Interviewer: The target is a Crp-like helix-turn-helix domain-containing protein from Eubacteriales, and the binder is a nanobody. What are the two starting sequences?

Designer: Residues are numbered sequentially along each chain as shown.
Target: MTLTDSSLRYLLAIHHLAQQSTEVSSLALAQAMGVTKPSVTSILTSLMKQGVIVRRRYGKIYITDRGVLYARYYDELVEKILQHFPLAGEGFTPEECYSAAVAMAVSLPAREIDEKCESLYGEDCREGS
Starting nanobody: QVQLQESGGGSVQPGGSLTLSCAASGYTGQILYMGWFRQAPGKENEGVAAIDLAMNITTYADSVKGRFTISRDNAKDTVYLRMNSLKPEDTAIYYCASSKNLRPDFGGFDYWGQGTQVTVSS

The two are predicted to dock like this:
Amino acid sequence: MTLTDSSLRYLLAIHHLAQQSTEVSSLALAQAMGVTKPSVTSILTSLMKQGVIVRRRYGKIYITDRGVLYARYYDELVEKILQHFPLAGEGFTPEECYSAAVAMAVSLPAREIDEKCESLYGEDCREGS
Amino acid sequence: QVQLQESGGGSVQPGGSLTLSCAASGYTGQILYMGWFRQAPGKENEGVAAIDLAMNITTYADSVKGRFTISRDNAKDTVYLRMNSLKPEDTAIYYCASSKNLRPDFGGFDYWGQGTQVTVSS
């Protein structure tokens, strides 16, 4: 699976919102991301194509089991990155530090989590080919 | 290090309102999560409200949902707790806490303020 900086941020936001409510709306997601509701459509389409979310009637967003697997992996990786670079707070906002950690996380190979996904669900979770 | 300073505590009658402030100083850029906790006499410390500073996702204890609102000042390292419809059972010392973890499950909070007293009585 290959995620962009933006798509990973949205997946993580959906995962966090889903832990607080059984339903995640496009409005709640847009508010969390600081964008308008129409602005999320292309990223949600990309996430659906990657099998990490589904959309249901009335604009509800649900994270899939595959989506939870990847979201937990990346939450942990982003936290490890932030813990090992504590000086990122020197003149930077929390949002800037988080965005940098996400960018670093997506630049790393997803080999281990792709293999785990295949082991658990019997699906090819690797990008391409 | 991070220092947290609470303010805004005091006494109020039932049904009243108070707003608490928590100002963070020091190496604040590593703070990703801030929250309010309270401890009433003879009771354990209880989480009240929290906010994820990277994504602005808020959480609340069931006992305060709809009455309390956590917010932040984007221009300052400050979070607020607006407490409406206060009840005698809200009487406690309120503590601000911060974490460098995105979700401080089981790992706890790294820094704590000294607390501010809120008293709700007639």
Both the structures and the verdicts on binding here are computed, read from predicted complexes and the scores of their interfaces; nothing is measured.

Interviewer: The first step pairs p.Thr58Trp + p.Leu102Met, one mutation in CDR2 and one in CDR3. How does the pair fare against the starting design?

Designer: It is predicted to diminish binding, so the starting design remains the current lead. The contacts can't say why: neither the starting design nor this variant settles into a placement the model trusts. Nor can the result be split between the large aromatic at 58 and the modest swap at 102.

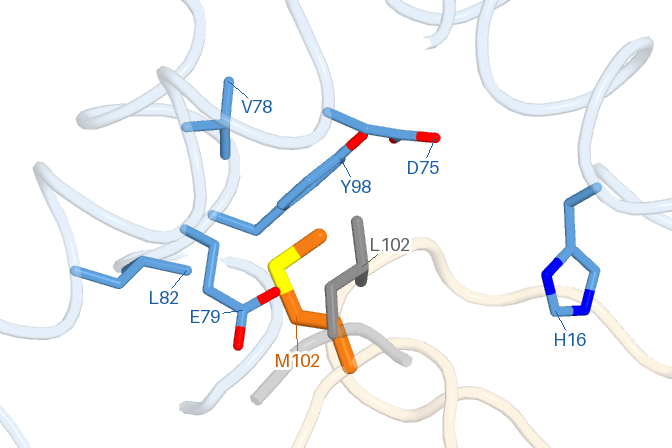
Close-up of p.Leu102Met near target residues His16, Asp75, Val78, Glu79, Leu82 and Tyr98, with the old side chain gray, the new one orange and the target blue. The close-ups each come from a single predicted structure, whose polar contacts are dashed; the text counts only contacts that most of the models share.

Interviewer: The next step has p.Leu102Gly alone, again in CDR3. What happens when that side chain is removed?

Designer: This is expected to be a weaker binder, and the current lead is unchanged. Again there is no reliable pose before or after, so no contact can be blamed. One possible reason is that glycine gives up all of leucine's greasy surface.

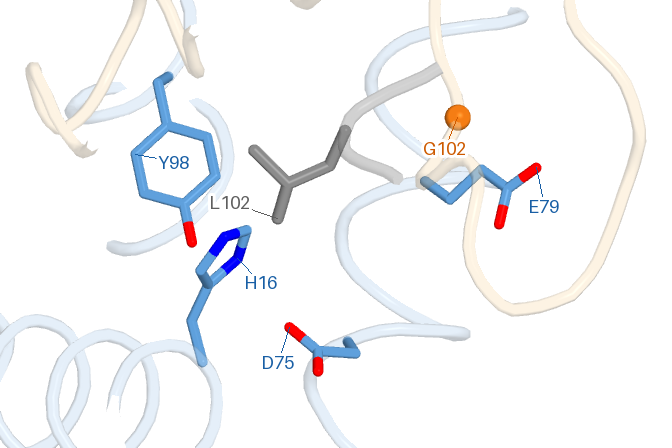
Close-up of p.Leu102Gly with target residues His16, Asp75, Glu79 and Tyr98.

Interviewer: Now CDR2, with p.Ile57Pro. Does the loop accept a proline?

Designer: Predicted affinity decreases, and the mutation is dropped. The model is still unsure where the nanobody sits, so the contacts are silent. Proline is rigid and smaller than isoleucine, which may suit this loop poorly, but that is only an inference.

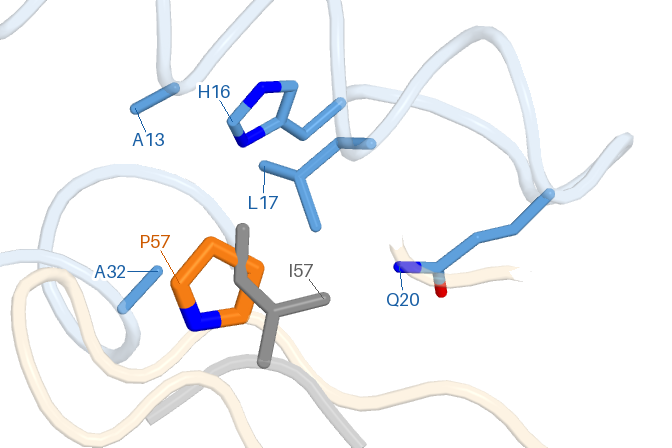
Close-up of p.Ile57Pro with target residues Ala13, His16, Leu17, Gln20 and Ala32.

Interviewer: Back in CDR3, the step is p.Asn101Ser, one small polar residue for another. What is the verdict?

Designer: It is predicted to boost binding, and Ser101 is carried forward in the new current lead. With asparagine there was no dependable pose to read. With serine, the model shows residue 101 hydrogen-bonded to the target's Glu79. A short polar side chain may fit beside that acid better than a longer one, though the missing earlier pose prevents a true before-and-after comparison.

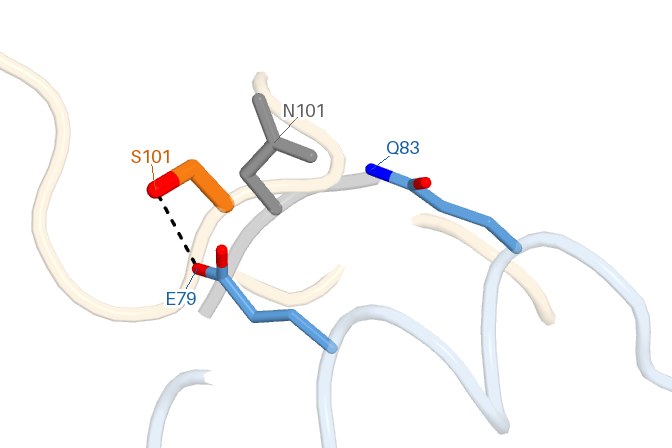
Close-up of p.Asn101Ser with target residues Glu79 and Gln83.

Interviewer: On that lead, p.Asn56Asp puts a negative charge into CDR2. How does it do?

Designer: The variant is expected to be a weaker binder, so Asn56 stays. In the lead, Asn56 makes only slight contact with the target's Glu95; with aspartate, the trusted pose disappears. Two negative charges near each other would repel, which is a plausible reason for the drop.

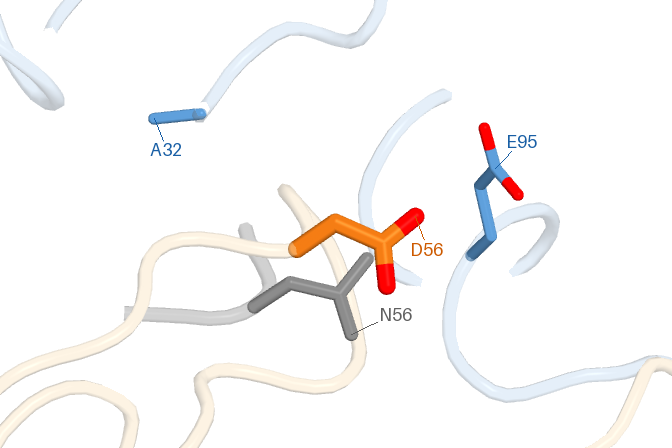
Close-up of p.Asn56Asp with target residues Ala32 and Glu95.

Interviewer: Then two mutations together, p.Gly29Tyr + p.Leu102Gln, in CDR1 and CDR3. What do they do?

Designer: Predicted affinity decreases by a large margin, and neither is kept. In the lead, Gly29 lightly meets the target's Pro94 and Cys97. Leu102 does more: its backbone hydrogen-bonds to Glu79 and its side chain rests against Tyr98. None of this survives in a pose worth trusting. Polar glutamine may be a poor partner for Tyr98's ring, but the bulky tyrosine at 29 could be just as responsible.

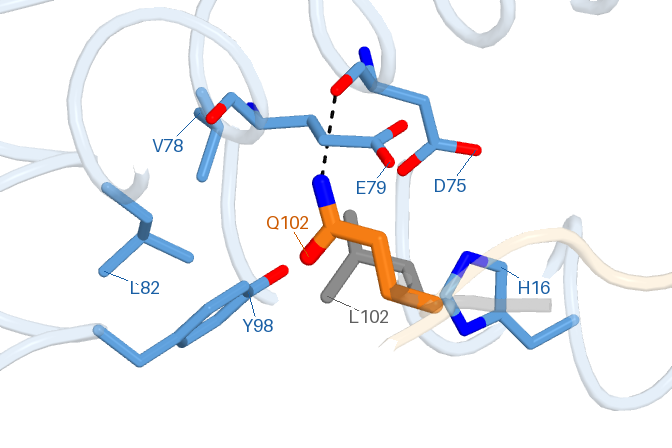
Close-up of p.Leu102Gln with target residues His16, Asp75, Val78, Glu79, Leu82 and Tyr98.

Interviewer: A smaller mutation follows, p.Gly26Ala, at the start of CDR1. Does it matter?

Designer: Predicted binding is essentially unchanged, and the current lead stays as it was. Residue 26 has no lasting contact with the target in either version, so one extra methyl group there has little to act on.

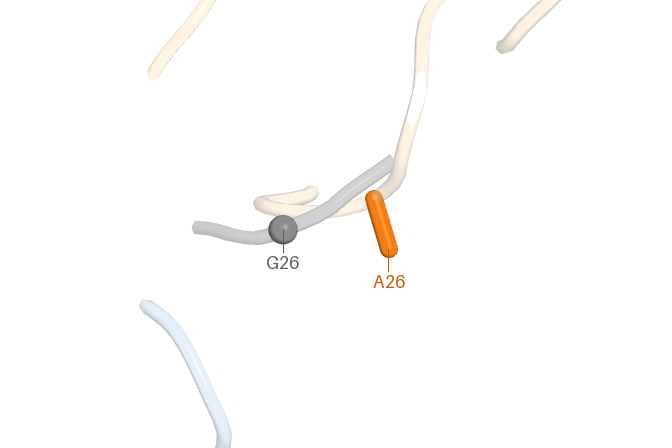
Close-up of p.Gly26Ala, where no target residue is close enough to be drawn.

Interviewer: Next comes p.Met55Phe + p.Leu102Met, joining CDR2 and CDR3. Methionine at 102 has been seen before, alongside Trp58. How does this pairing fare?

Designer: This pair is predicted to boost binding, and both mutations enter the current lead. Met55 touched the target's Ala13 and His16. Phe55 reaches those and also Arg9, Leu12, Ala32, Met33 and Tyr98, a largely greasy patch where an aromatic ring plausibly fits. Met102 keeps the backbone hydrogen bond to Glu79 but trades Tyr98 for His16. Elsewhere, the binder's Tyr27 gains Pro86, Leu32 gains Tyr98 and Ile57 gains Ala32. The wider contact at 55 is suggestive, yet this step alone can't divide the credit.

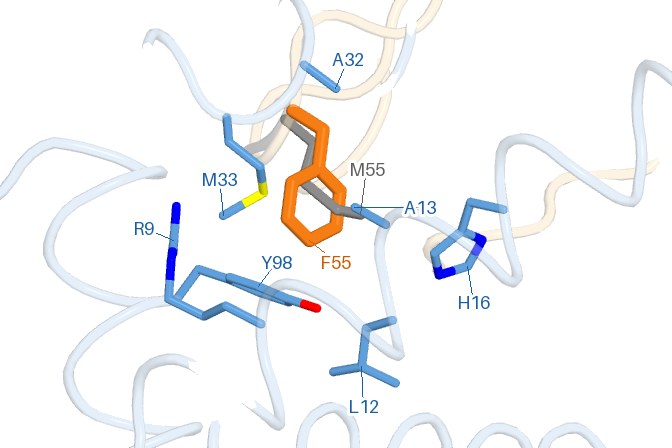
Close-up of p.Met55Phe with target residues Arg9, Leu12, Ala13, His16, Ala32, Met33 and Tyr98.

Interviewer: The neighbouring position is trimmed by p.Leu53Ala, also in CDR2. Is that leucine needed?

Designer: Apparently not much: predicted affinity holds level, and the lead keeps Leu53. The leucine lies against the target's Pro94, while alanine only grazes Pro94 and Glu95. Phe55 also loses its contact with His16. A single greasy contact at the edge may simply contribute little.

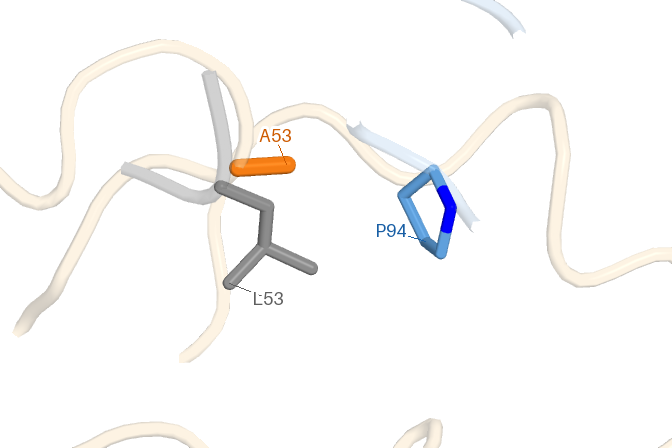
Close-up of p.Leu53Ala with target residue Pro94.

Interviewer: One position along, p.Ala54Ile makes a CDR2 side chain larger. What comes of it?

Designer: It is expected to be a stronger binder, so Ile54 joins the current lead. Ala54 touched only the target's Tyr98; Ile54 covers both Tyr98 and Pro94. The larger greasy side chain probably buries more of that surface, and the gain comes despite Ile57 losing Ala32.

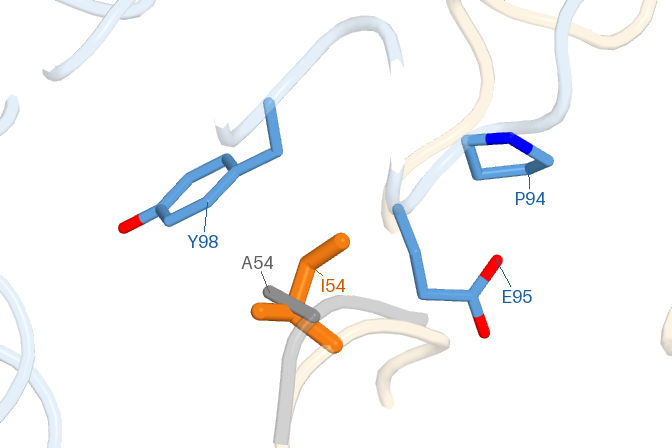
Close-up of p.Ala54Ile with target residues Pro94, Glu95 and Tyr98.

Interviewer: In CDR1, the step is p.Leu32Tyr. Does an aromatic ring help there?

Designer: Predicted affinity increases, and Tyr32 is carried forward. Leu32 sat against the target's Leu82 and Tyr98; Tyr32 keeps Leu82 and exchanges Tyr98 for Pro94. In CDR3, Met102 now meets Tyr98 and Arg103 gains contact with Asp75. There are costs too, as Leu53 leaves Pro94 and the binder's Arg72 loses its salt bridge with Glu95. A ring against proline and leucine is a reasonable match, but the shifts elsewhere may matter as much.

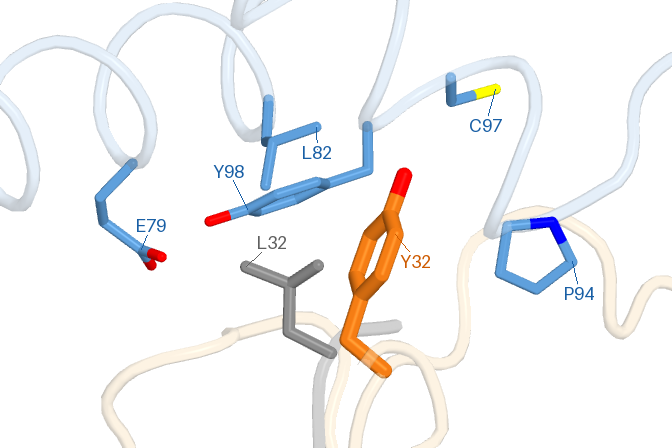
Close-up of p.Leu32Tyr with target residues Glu79, Leu82, Pro94, Cys97 and Tyr98.

Interviewer: Position 55 returns with p.Phe55Glu. The target's Arg9 is close by, so could an acid work?

Designer: It is predicted to diminish binding severely, and Phe55 stays. In the lead, that ring touches the target's Arg9, Leu12, Ala13, Ala32, Met33 and Tyr98. With glutamate, the confident pose is gone. Whatever Arg9 might offer an acid, most of this patch is greasy and would be a poor home for a charge.

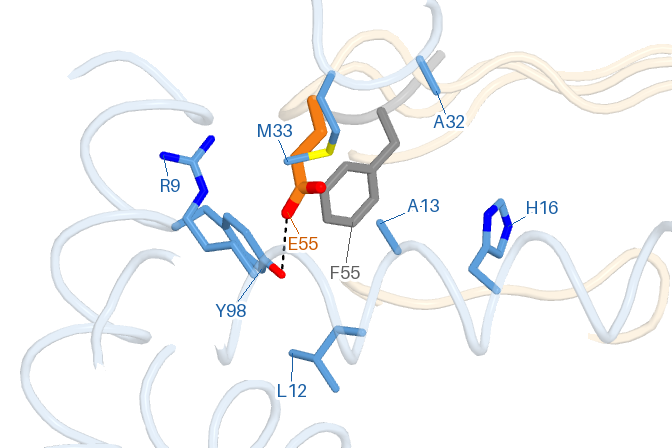
Close-up of p.Phe55Glu with target residues Arg9, Leu12, Ala13, His16, Ala32, Met33 and Tyr98.

Interviewer: What about p.Tyr27Asn + p.Phe55Leu, which keeps position 55 greasy but changes CDR1 as well?

Designer: The pair is expected to be a far weaker binder, and neither mutation is kept. Tyr27's side chain hydrogen-bonds to the backbone of the target's Gly89 and lies against Glu90; Asn27 merely brushes Ala88 and Gly89. At 55, leucine retains Ala13 alone. Both replacements are smaller and lack a ring, which fits the lost contact, but their shares of the damage can't be separated.

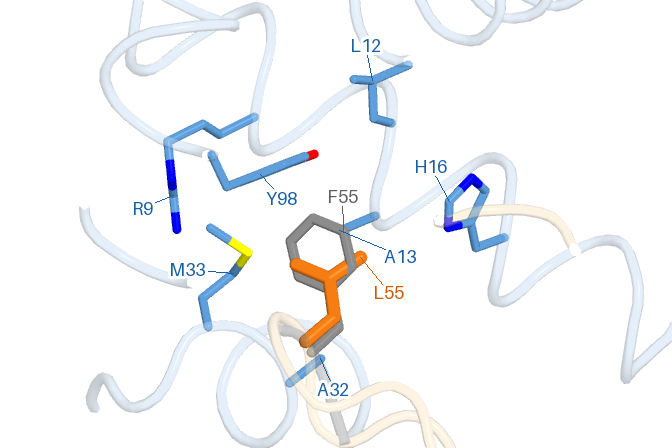
Close-up of p.Phe55Leu with target residues Arg9, Leu12, Ala13, His16, Ala32, Met33 and Tyr98.

Interviewer: Now the opposite charge at the same CDR2 position, p.Phe55Arg. How does that turn out?

Designer: Predicted affinity decreases, though less drastically than with glutamate, and Phe55 remains. Arg55 touches the target's Ala13, His16 and Ala32, but Arg9, Leu12, Met33 and Tyr98 are lost. New contacts appear: the binder's Tyr33 hydrogen-bonds to His16, Ile54 meets Glu95, and Thr58's backbone hydrogen-bonds to Gln20. Tyr27, meanwhile, leaves Glu90. The additions don't make up for the loss, perhaps because a charged side chain suits a greasy patch badly.

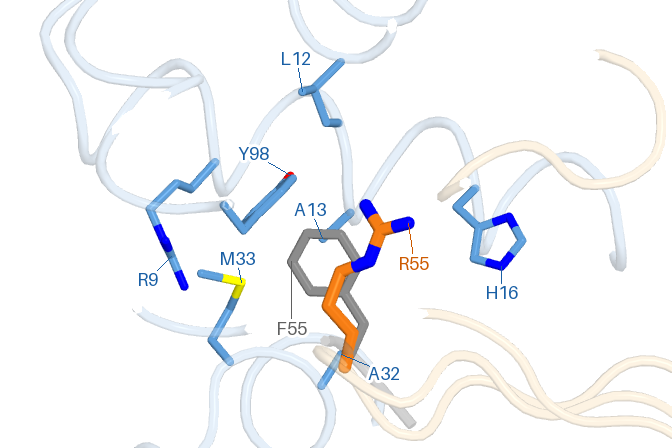
Close-up of p.Phe55Arg with target residues Arg9, Leu12, Ala13, His16, Ala32, Met33 and Tyr98.

Interviewer: In CDR3, p.Arg103His swaps one basic residue for a smaller one. What changes?

Designer: Very little: predicted binding stays about level, and the lead keeps Arg103. Arginine forms a salt bridge with the target's Asp75 and also touches Glu76 and Glu79. Histidine holds on to Asp75 through a hydrogen bond, and Thr59 loses its hydrogen bond to Gln20. Keeping a polar partner for Asp75 may be enough here.

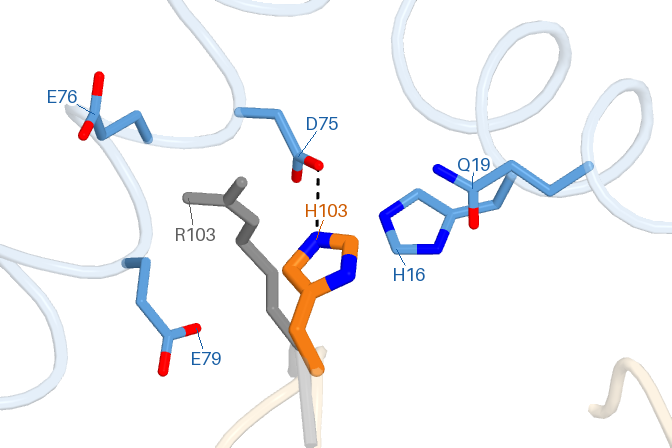
Close-up of p.Arg103His with target residues His16, Gln19, Asp75, Glu76 and Glu79.

Interviewer: And p.Ile31Trp, a much larger side chain in CDR1?

Designer: The variant is expected to be a weaker binder, so Ile31 stays. Both residues make only marginal contact with the target's Pro94, so the added bulk gains nothing visible. Phe55 loses Leu12 and Thr59 loses its hydrogen bond to Gln20. Those changes are small, and they don't clearly explain the result.

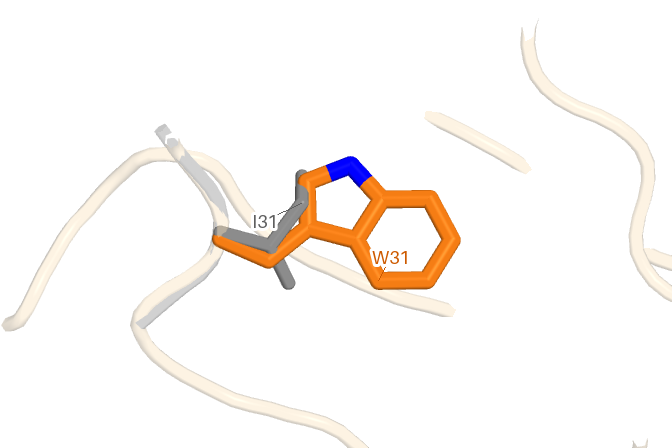
Close-up of p.Ile31Trp, where no target residue is close enough to be drawn.

Interviewer: Then p.Ile54Ala puts the original CDR2 residue back, now with Tyr32 present. Does isoleucine still matter?

Designer: It does: the reversal is predicted to diminish binding, and Ile54 is retained. Alanine keeps the target's Tyr98 but loses Pro94. Leu53 picks up Pro94 and Tyr27 hydrogen-bonds to the backbone of Ala88, while Tyr27 loses Glu90 and Phe55 loses Ala32. Less greasy surface at 54 is the simplest reading, matching the earlier step in reverse.

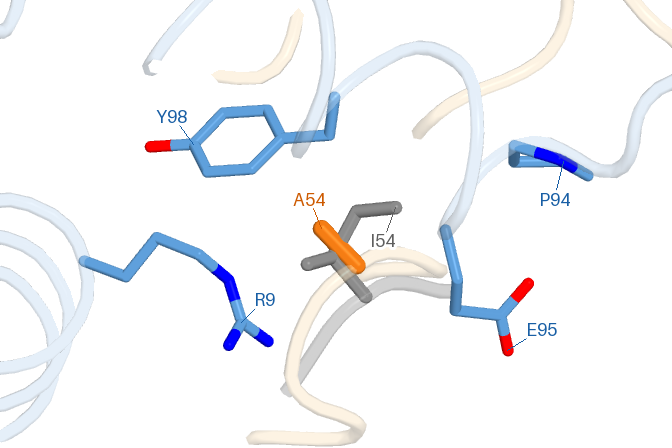
Close-up of p.Ile54Ala with target residues Arg9, Pro94, Glu95 and Tyr98.

Interviewer: That was the last step. Which design stands as the overall best?

Designer: The one reached with p.Leu32Tyr. It carries Tyr32, Ile54, Phe55, Ser101 and Met102, and is predicted to bind far more strongly than the starting design, with a confident pose.
Final nanobody: QVQLQESGGGSVQPGGSLTLSCAASGYTGQIYYMGWFRQAPGKENEGVAAIDLIFNITTYADSVKGRFTISRDNAKDTVYLRMNSLKPEDTAIYYCASSKSMRPDFGGFDYWGQGTQVTVSS

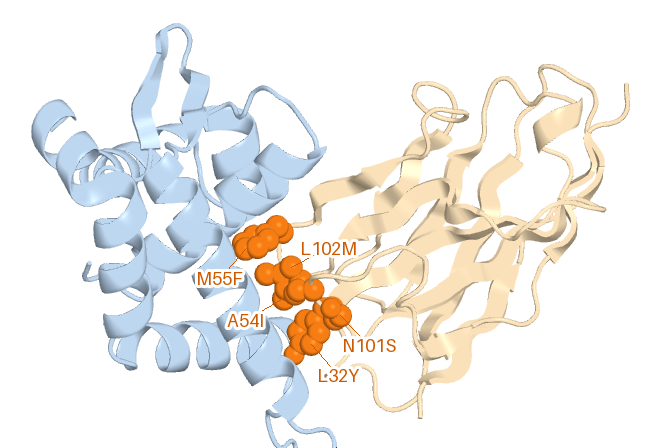
The whole final complex, with the target pale blue, the binder pale orange and the side chains that differ from the start shown as orange spheres.

Interviewer: What, then, does this target want from a binder?

Designer: The predictions favor a greasy, partly aromatic centre with polar contacts around it. Position 55 is the clearest case: phenylalanine covers the patch from the target's Arg9 to Tyr98, and either charge weakens predicted binding. Leucine also looks poor there, but it was only tried together with Asn27. Position 54 favors isoleucine over alanine, in both directions of the swap, against Pro94 and Tyr98. Position 32 favors tyrosine over leucine, beside Leu82 and Pro94.

At the rim, Tyr27 reaches Gly89 and Glu90, though its own worth was never isolated. Ser101 is favored over asparagine and bonds to Glu79. Position 102 seems to want a greasy side chain: glycine does worse, and glutamine does much worse in company with Tyr29. Methionine's own effect is unsettled. At 103, arginine or histidine can serve Asp75 about equally well.

Ile57, against His16 and Leu17, is preferred to proline. Thr59 to Gln20 and the backbone of Lys100 to Gln83 complete the interface, both untested by mutation. The things to avoid are a charge at 55, an acid at 56 near Glu95, and tryptophan at 31. Positions 26 and 53 tolerate alanine, so they are less likely places to gain.